Antibody Fv variants against a Nonomuraea STAS domain-containing protein

The target was a STAS domain-containing protein from Nonomuraea, possibly a single domain of it: MLPFTLSCQHLPGGAVISVVGDVDATTSAHLDAYIAQLRRAPGDHLVFNLQKMPFLDSSGLNVLLNARKLAHQHGGEIHLANIQPAPARMLQITGVGQFLPLYDTLGHAITAMLAFARPRPPAAPETRGDVSV

The starting Fv, numbered sequentially along its heavy (H:) and light (L:) chains, was: VH: DVQLQESGPSLVKPSQTLSLTCSVTGDSIADGVWSWIRKFPGNRLEYMGYVSYILGTGYNPSLKSRISITRDTSKNQYYLDLNSVTTEDTATYYCANLGRGYWGQGTLVTVSA VL: DIVLTQSPATLSVTPGNSVSLSCRASQSVTPSLHWYQQKSHESPRLLIKFVSQLQSGIPSRFSGSGSGTDFTLSINSVETEDFGMYFCQQSYDRVGTFGGGTKLEIK

Co-folded model of the target and the binder:
């Protein structure tokens, strides 16, 4: 069992949250509090790097769903990267996976976050205002 | 193999309640999002609502005053009740679990005097 | 309520040619936009989830793209088995909505 550890990296329009260890009834409150403390704006996009999260139960699903709800109220989204087979199956069985976008790599999730945070240009010049990752 | 099968009346009179059952075999309805979706003449699909342990129950706002979706996990069945039907409720009714990709074969319900 | 508008309503194509089907949302739903196929006398089948993610078992001639409010399903080199109805569906809301559909038929 990996020790439960959280870290984040802030980006324009959101943050990347790396989760190490199990997300279950004993750790989900810590994750929930961590998200609340790191969020700079309620519409921030949150990218979860789940490469080192081997387990997810219903308490963890509720934390992710609540984070999604707040983001949606303000035009943001949450993104899940590098999900392992057991948590992925939990999303499939519960039906929650139809609401939480999954990405093969952290890079794909960050690219999507940056693309989704930009308004579609109406014919503007090709000057970009985003920050490279 | 997972199978969803709709059952109920094929003809209902206006102002009555349409009641349908979805019987699920090969998987448990205790988990997941279990939905009712209907297809009108002319091929338009309408998501009617769902029942789920994790997400609760949700209804299409256009149907909210007339619809009830419930489940009985001991029978592995979930149900649609649609009150005060009119001829505009004539459709093929599907039970579905979109997250798992499961659909019933559909049942045509005609609302006619 | 999020309205999904599909165009064209009917698209006639000769097998072997490529097509693009449009879905426009009344508000941004990215990335929660999915594509379904329904053939005559069959139940709908998921083709593409989350704009561009091809469902397991679906041929690679199907692809999806788009962002914000504008989404496209592309079929490269249409085969005779591809004729039928195509629907977009959004899961931005828990009770999502379907588009009006595009009928793909043989020219």
């Amino acid at each position: 069992m990996l020790p439960f550890t959280l870290s984040c990296q802030h980006l324009p329009g959101g943050a990347v949250i790396s989760v190490v260890g199990d997300v279950d009834a004993t750790t989900s409150a810590h994750l929930d509090a961590y998200i609340a403390q790191l969020r700079r704006a309620p519409g921030d996009h949150l990218v979860f790097n789940l490469q080192k999260m081997p387990f997810l139960d219903s308490s963890g699903l509720n934390v992710l769903l609540n984070a999604r709800k707040l983001a949606h109220q303000h035009g943001g989204e949450i993104h899940l990267a590098n999900i392992q087979p057991a948590p992925a199956r939990m999303l499939q069985i519960t039906g929650v996976g139809q609401f939480l976008p999954l990405y093969d790599t952290l890079g794909h999730a960050i690219t999507a976050m940056l693309a989704f945070a930009r308004p579609r240009p109406p014919a503007a010049p090709e000057t970009r205002g985003d920050v490279s990752v | 193999d997972v199978q969803l099968q709709e059952s109920g009346p094929s003809l209902v009179k206006p102002s009555q309640t349409l009641s349908l059952t979805c019987s699920v075999t090969g998987d448990s309805i205790a988990d997941g999002v279990w939905s009712w979706i209907r297809k009108f003449p002319g091929n338009r699909l309408e998501y009617m609502g769902y029942v789920s342990y994790i997400l609760g129950t949700g209804y299409n706002p256009s149907l909210k005053s007339r619809i009830s979706i419930t489940r009985d996990t001991s029978k592995n069945q979930y149900y649609l009740d649609l009150n005060s039907v009119t001829t505009e409720d004539t459709a093929t009714y599907y039970c579905a679990n979109l997250g798992r990709g499961y659909w019933g074969q559909g049942t045509l319900v005609t609302v006619s005097a | 309520d999020i309205v999904l508008t599909q165009s064209p309503a009917t698209l006639s194509v000769t097998p072997g040619n490529s097509v693009s089907l449009s879905c426009r949302a009344s508000q941004s739903v990215t990335p929660s936009l999915h594509w379904y196929q329904q053939k005559s006398h069959e139940s709908p089948r998921l083709l593409i989830k989350f704009v561009s993610q091809l469902q397991s078992g679906i041929p690679s001639r199907f692809s999806g793209s788009g962002s914000g409010t504008d989404f496209t399903l592309s079929i490269n080199s249409v085969e005779t088995e591809d004729f039928g109805m195509y629907f977009c569906q959004q899961s931005y809301d828990r009770v999502g909505t379907f588009g009006g559909g595009t009928k793909l038929e043989i020219k």

All structures were computed, and every statement about binding rests on a prediction of interface quality rather than a measurement.

The first variant changed L:proline 31 to tyrosine, and predicted affinity increased. In CDR-L1, the proline had rested against target Glu77, Pro101 and Phe116. The tyrosine kept Phe116, reached His79 and Ala112, and hydrogen-bonded to the Ala112 backbone. Next door, L:Thr30 gained packing and a hydrogen bond with target Glu77. These added polar contacts may explain the improvement. This variant became the incumbent, the design against which further swaps were made and judged.

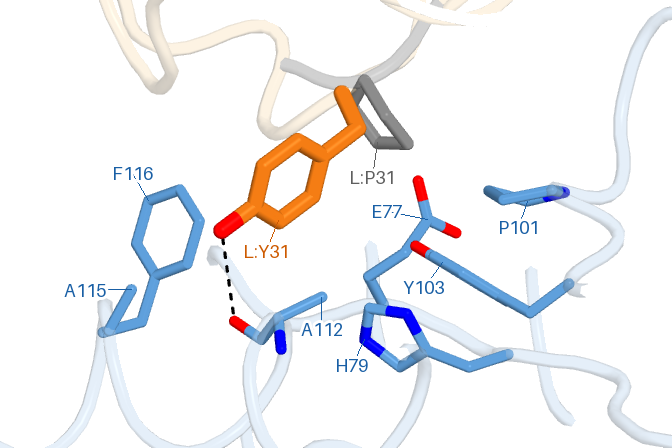
L:Proline 31 to tyrosine, with the old side chain in gray, the new one in orange and target residues, including Glu77, His79, Ala112 and Phe116, in blue. Here and below, any dashes link polar atoms that lie close in one sampled model; some don't hold up in repeat predictions, and the text doesn't count them.

Combining H:valine 33 to asparagine, L:threonine 30 to isoleucine and L:tyrosine 92 to glutamine made the modelled interaction much weaker. H:Val33 in CDR-H1 had packed against target Gly95, whereas the more polar asparagine only grazed that region. L:Ile30 touched target His72, Glu77 and Phe116 but had no hydroxyl to offer Glu77. In CDR-L3, L:Gln92 still contacted target Arg68 and His72, although the tyrosine's hydrogen bonding to the His72 backbone was gone. Any of the three could have contributed, and none was kept.

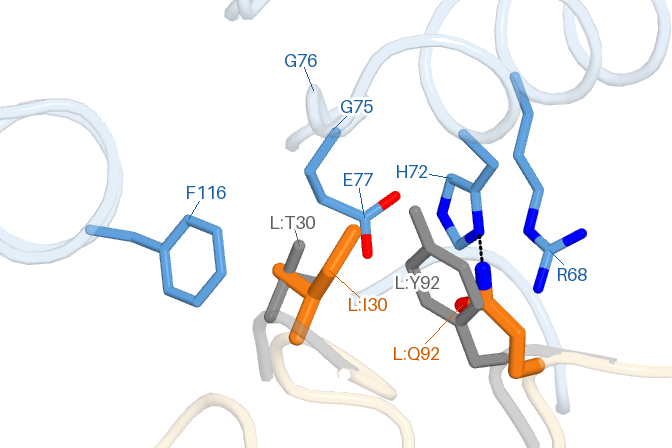
L:Threonine 30 to isoleucine and L:tyrosine 92 to glutamine, near target Arg68, His72, Glu77 and Phe116.

Swapping H:leucine 55 to phenylalanine together with L:phenylalanine 50 to leucine was expected to reduce affinity sharply. H:Leu55 in CDR-H2 had lain against target Leu65 and Phe99, and L:Phe50 in CDR-L2 had covered the target stretch from Gln98 to Pro101. The variant could not be placed reliably on the target, so its new contacts were unknown. Both swaps were dropped.

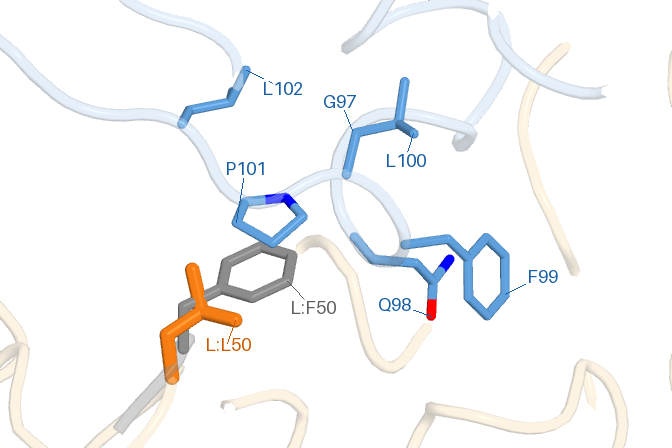
L:Phenylalanine 50 to leucine, shown with target residues Gly97 to Leu102.

With H:aspartate 31 to glutamate, predicted affinity stayed about the same. This CDR-H1 residue leaned on target Ile93 before and after, and a longer acid offered that hydrophobic side chain little new. Elsewhere, H:Ile54 picked up target Ser58 and Leu61, while H:Arg100 lost its packing and hydrogen bond with Ile93. The incumbent was unchanged.

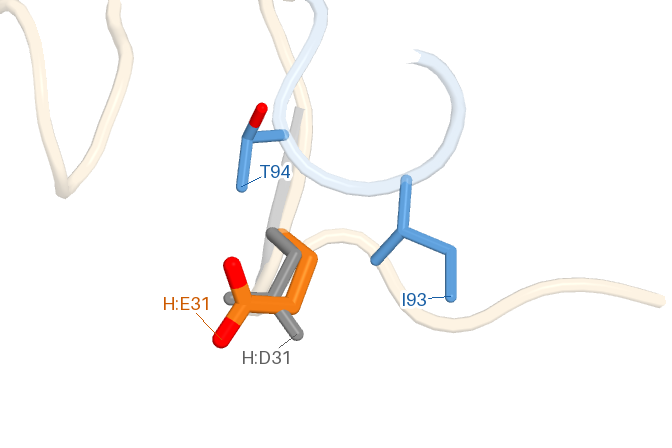
H:Aspartate 31 to glutamate, beside target Ile93 and Thr94.

On its own, L:phenylalanine 50 to leucine caused a large decrease in predicted affinity. The contacts with target Gln98, Phe99, Leu100 and Pro101 again gave way to a complex too uncertain to interpret. Leucine is also hydrophobic, so the broad, flat ring was probably what suited this stretch. The swap was rejected, and since it was damaging enough alone, the earlier pair revealed little about H:Phe55.

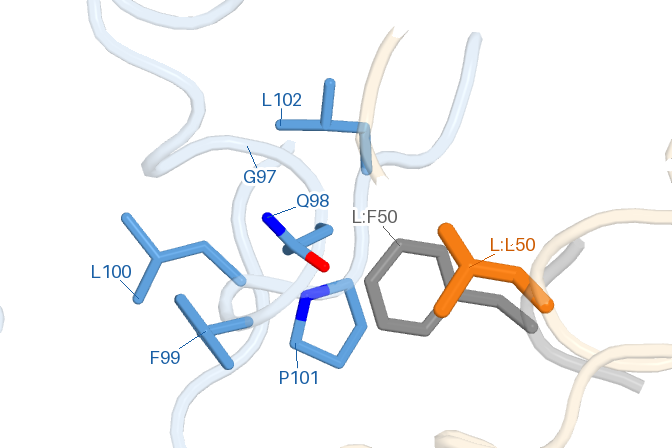
L:Phenylalanine 50 to leucine, with target Gln98, Phe99, Leu100 and Pro101 among the residues drawn.

The modelled interaction got weaker when the swap was H:glycine 99 to threonine. The glycine, in CDR-H3, had only brushed target Gln98. Threonine packed against Gln92 and Gly95 and formed hydrogen bonds with both of them and with Gln98, so the contacts did not explain the decline. This short loop may need glycine's backbone freedom or small size. The incumbent kept its glycine.

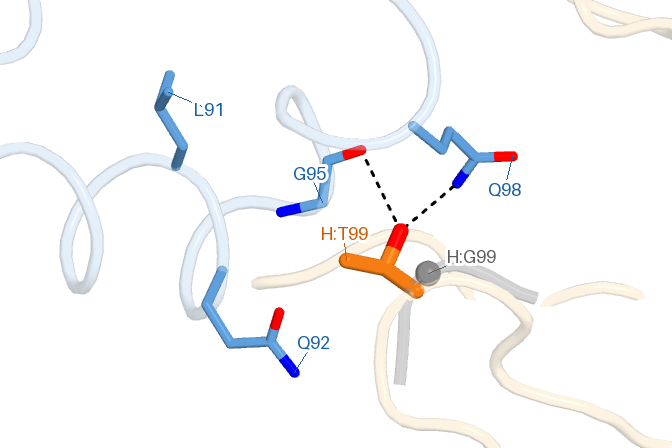
H:Glycine 99 to threonine, among target Leu91, Gln92, Gly95 and Gln98.

Pairing H:glycine 99 to tyrosine with L:serine 91 to alanine also decreased predicted affinity. The tyrosine spread over target Gln92, Gly95, Gly97 and Gln98, while its neighbor H:Arg100 let go of Ile93. In CDR-L3, L:Ala91 retained the backbone hydrogen bond to target Arg68 and the packing against Phe99, but lacked the serine hydroxyl that had bonded to the Gln98 backbone. The result fitted a preference for glycine at H:99, though the lost hydroxyl could equally have mattered. Neither swap was retained.

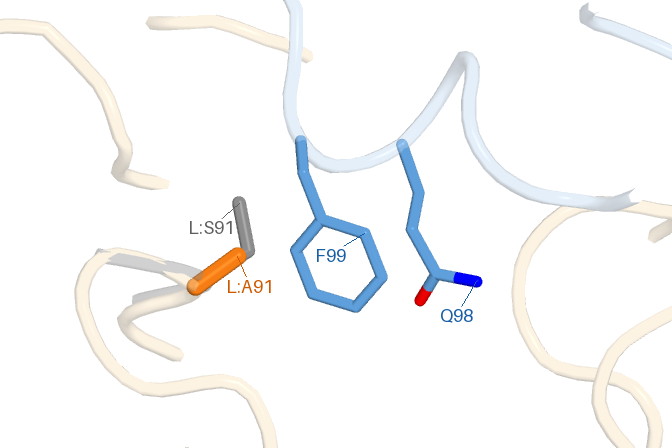
L:Serine 91 to alanine, next to target Gln98 and Phe99.

Changing L:threonine 30 to proline was expected to reduce affinity. Proline still sat against target Glu77 and Phe116 but could not donate a hydrogen bond to the carboxylate. L:Tyr31 also lost its contact with target His79 and its bond to the Ala112 backbone, perhaps because the loop had shifted. A new hydrogen bond from L:Tyr92 to the backbone of target Gly76 apparently did not compensate, and threonine stayed.

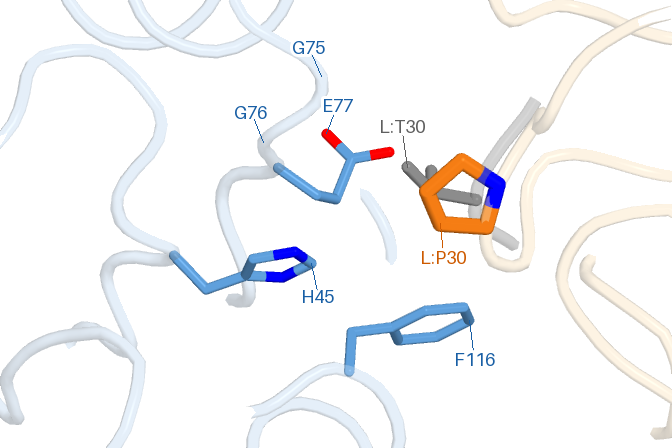
L:Threonine 30 to proline, near target His45, Gly75, Gly76, Glu77 and Phe116.

A variant carrying H:isoleucine 29 to valine and H:isoleucine 54 to phenylalanine gave a stronger modelled interaction. Neither residue at H:29, in CDR-H1, made lasting contact with the target. In CDR-H2, H:Ile54 had touched only target Thr94, whereas the phenylalanine reached Ser58, Leu61, Asn62, Leu65, Thr94 and Val96, a partly hydrophobic helical surface well suited to a large ring. H:Leu55 gave up target Leu65, and H:Arg100 stopped packing against Ile93. The ring was the likelier source of the gain, although it was not tested alone. Both swaps entered the new incumbent.

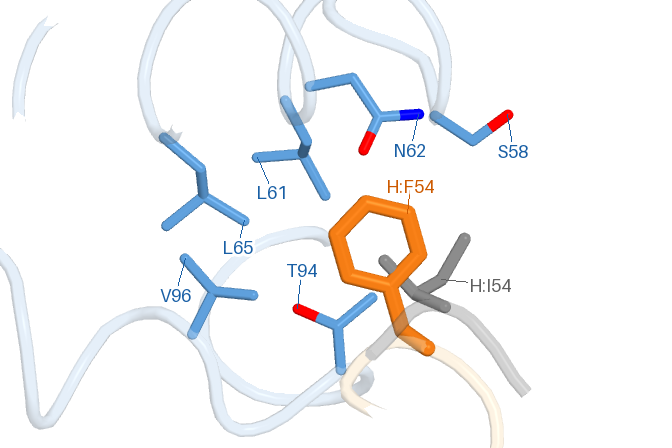
H:Isoleucine 54 to phenylalanine, with target Ser58, Leu61, Asn62, Leu65, Thr94 and Val96.

Predicted affinity fell steeply after H:aspartate 31 to tyrosine, L:serine 91 to glycine and L:tyrosine 92 to phenylalanine were made together. The Fv settled on the target in a different pose. H:Tyr31 lay against target Asp104 and His108 instead of Ile93. The CDR-L3 pair lost its hydrogen bonds to target Arg68, His72 and Gln98, leaving L:Phe92 against Thr94 and L:Gly91 scarcely in contact. Disturbing anchors on both chains may have undone the original pose, but no single swap could be blamed. All were discarded.

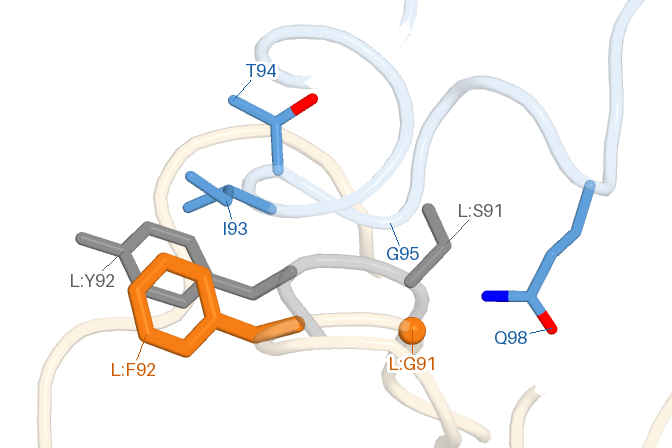
L:Tyrosine 92 to phenylalanine and L:serine 91 to glycine, with the old binder laid onto the new pose near target Ile93, Thr94, Gly95 and Gln98.

Applied to the current incumbent, H:aspartate 31 to glutamate left the modelled interaction essentially unchanged. Either acid packed against target Ile93, suggesting that the extra methylene mattered little. The incumbent kept aspartate.

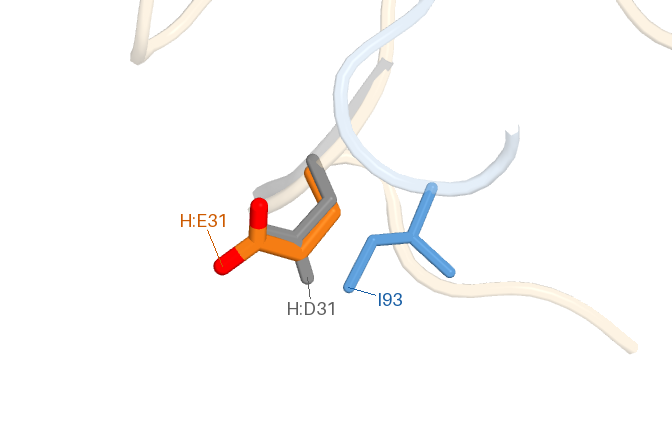
H:Aspartate 31 to glutamate, alongside target Ile93.

The swap of L:threonine 30 to phenylalanine lowered predicted affinity. The ring added target His45, Gly75 and Gly76 to the packing against Glu77 and Phe116, but the Glu77 hydrogen bond disappeared. L:Tyr31 again lost target His79 and its Ala112 hydrogen bond, and L:Phe50 lost Phe99. As with proline, a small hydrogen-bond donor seemed a better fit beside the glutamate, and the swap was not kept.

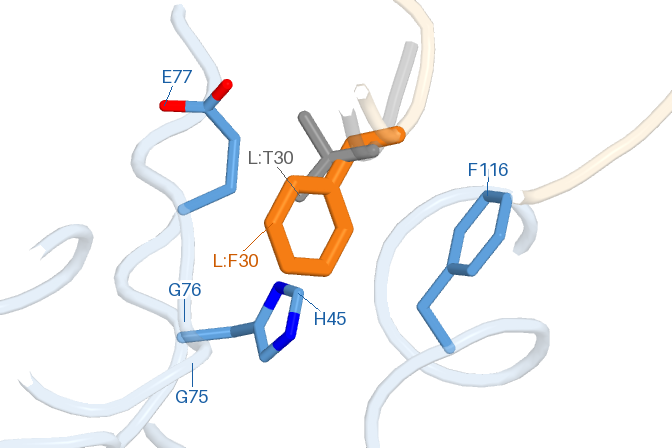
L:Threonine 30 to phenylalanine, with target His45, Gly75, Gly76, Glu77 and Phe116.

Together, H:glycine 32 to serine and L:tyrosine 92 to lysine weakened the modelled interaction. In CDR-H1, serine preserved the glycine's main-chain hydrogen bond with the backbone of target Ile93. Lysine kept the bond to target Arg68 and still packed against His72, but no longer hydrogen-bonded to the His72 backbone. It also brought a positive charge near Arg68. That made lysine the more plausible cause, though the swaps were not separated. The incumbent remained.

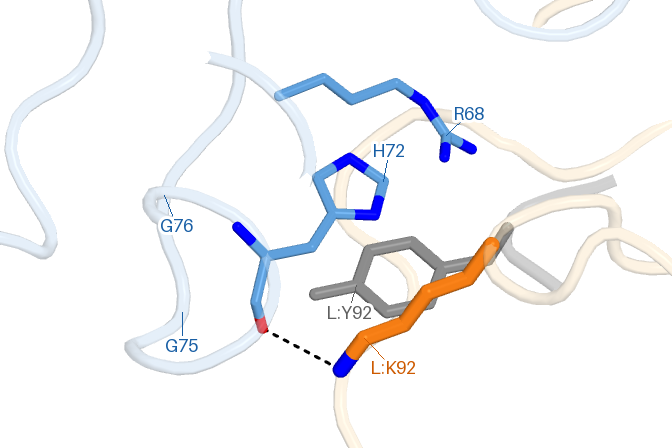
L:Tyrosine 92 to lysine, near target Arg68, His72, Gly75 and Gly76.

The combination of H:aspartate 31 to glutamate, L:tyrosine 31 to valine and L:arginine 94 to phenylalanine was expected to enhance affinity. H:Glu31 stayed against target Ile93. L:Val31 gave up target His79 and Ala112 and packed against Pro101 and Phe116, so the tyrosine's hydrogen bond was dispensable in this setting. In CDR-L3, L:Arg94 had only skimmed target Phe99, whereas phenylalanine packed against it, ring to ring. Since the glutamate had twice been neutral alone, the gain probably came from one or both light-chain swaps. All three were carried forward.

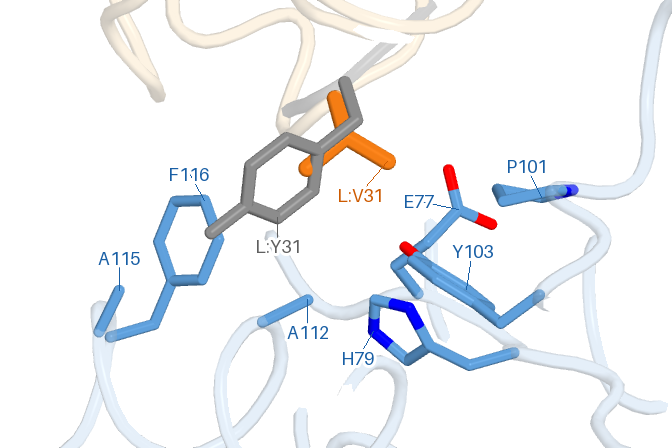
L:Tyrosine 31 to valine, with target Glu77, His79, Pro101, Ala112 and Phe116 among the residues drawn.

That variant was the best overall, with a confidently modelled interface and a predicted affinity far above that of the starting Fv. It differed from the start by H:Val29, H:Glu31, H:Phe54, L:Val31 and L:Phe94.

Its sequence was: VH: DVQLQESGPSLVKPSQTLSLTCSVTGDSVAEGVWSWIRKFPGNRLEYMGYVSYFLGTGYNPSLKSRISITRDTSKNQYYLDLNSVTTEDTATYYCANLGRGYWGQGTLVTVSA VL: DIVLTQSPATLSVTPGNSVSLSCRASQSVTVSLHWYQQKSHESPRLLIKFVSQLQSGIPSRFSGSGSGTDFTLSINSVETEDFGMYFCQQSYDFVGTFGGGTKLEIK

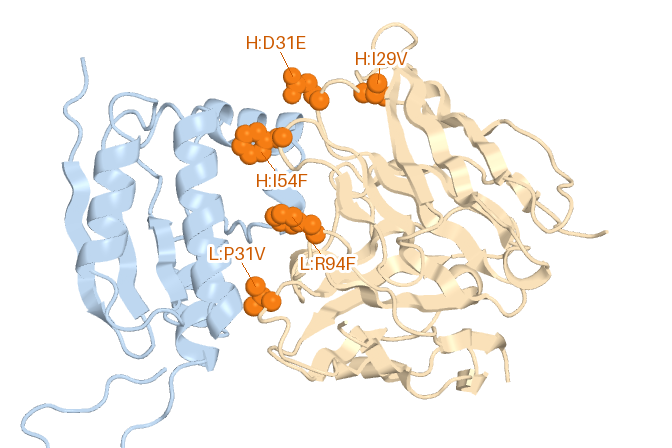
The whole final complex, with the target in pale blue, the binder in pale orange and side chains that differ from the start as orange spheres.

Overall, the predictions favored aromatic rings on the target's hydrophobic patches. The clearest case was L:Phe50 over target Gln98 to Pro101. H:Phe54 against Leu61, Leu65 and Val96, and L:Phe94 against Phe99, fitted the pattern, though each arrived with other swaps. At L:31, tyrosine, or valine in the final combination, served against target Phe116. The favored polar anchors were L:Thr30 to target Glu77 and, less certainly, L:Ser91 and L:Tyr92 to Arg68, His72 and Gln98. CDR-H1 held target Ile93 and Gly95 through H:Gly32, H:Val33 and either acid at H:31. The predictions argued against leucine at L:50, nonpolar replacements for L:Thr30, and a side chain at H:99, even one that added contacts.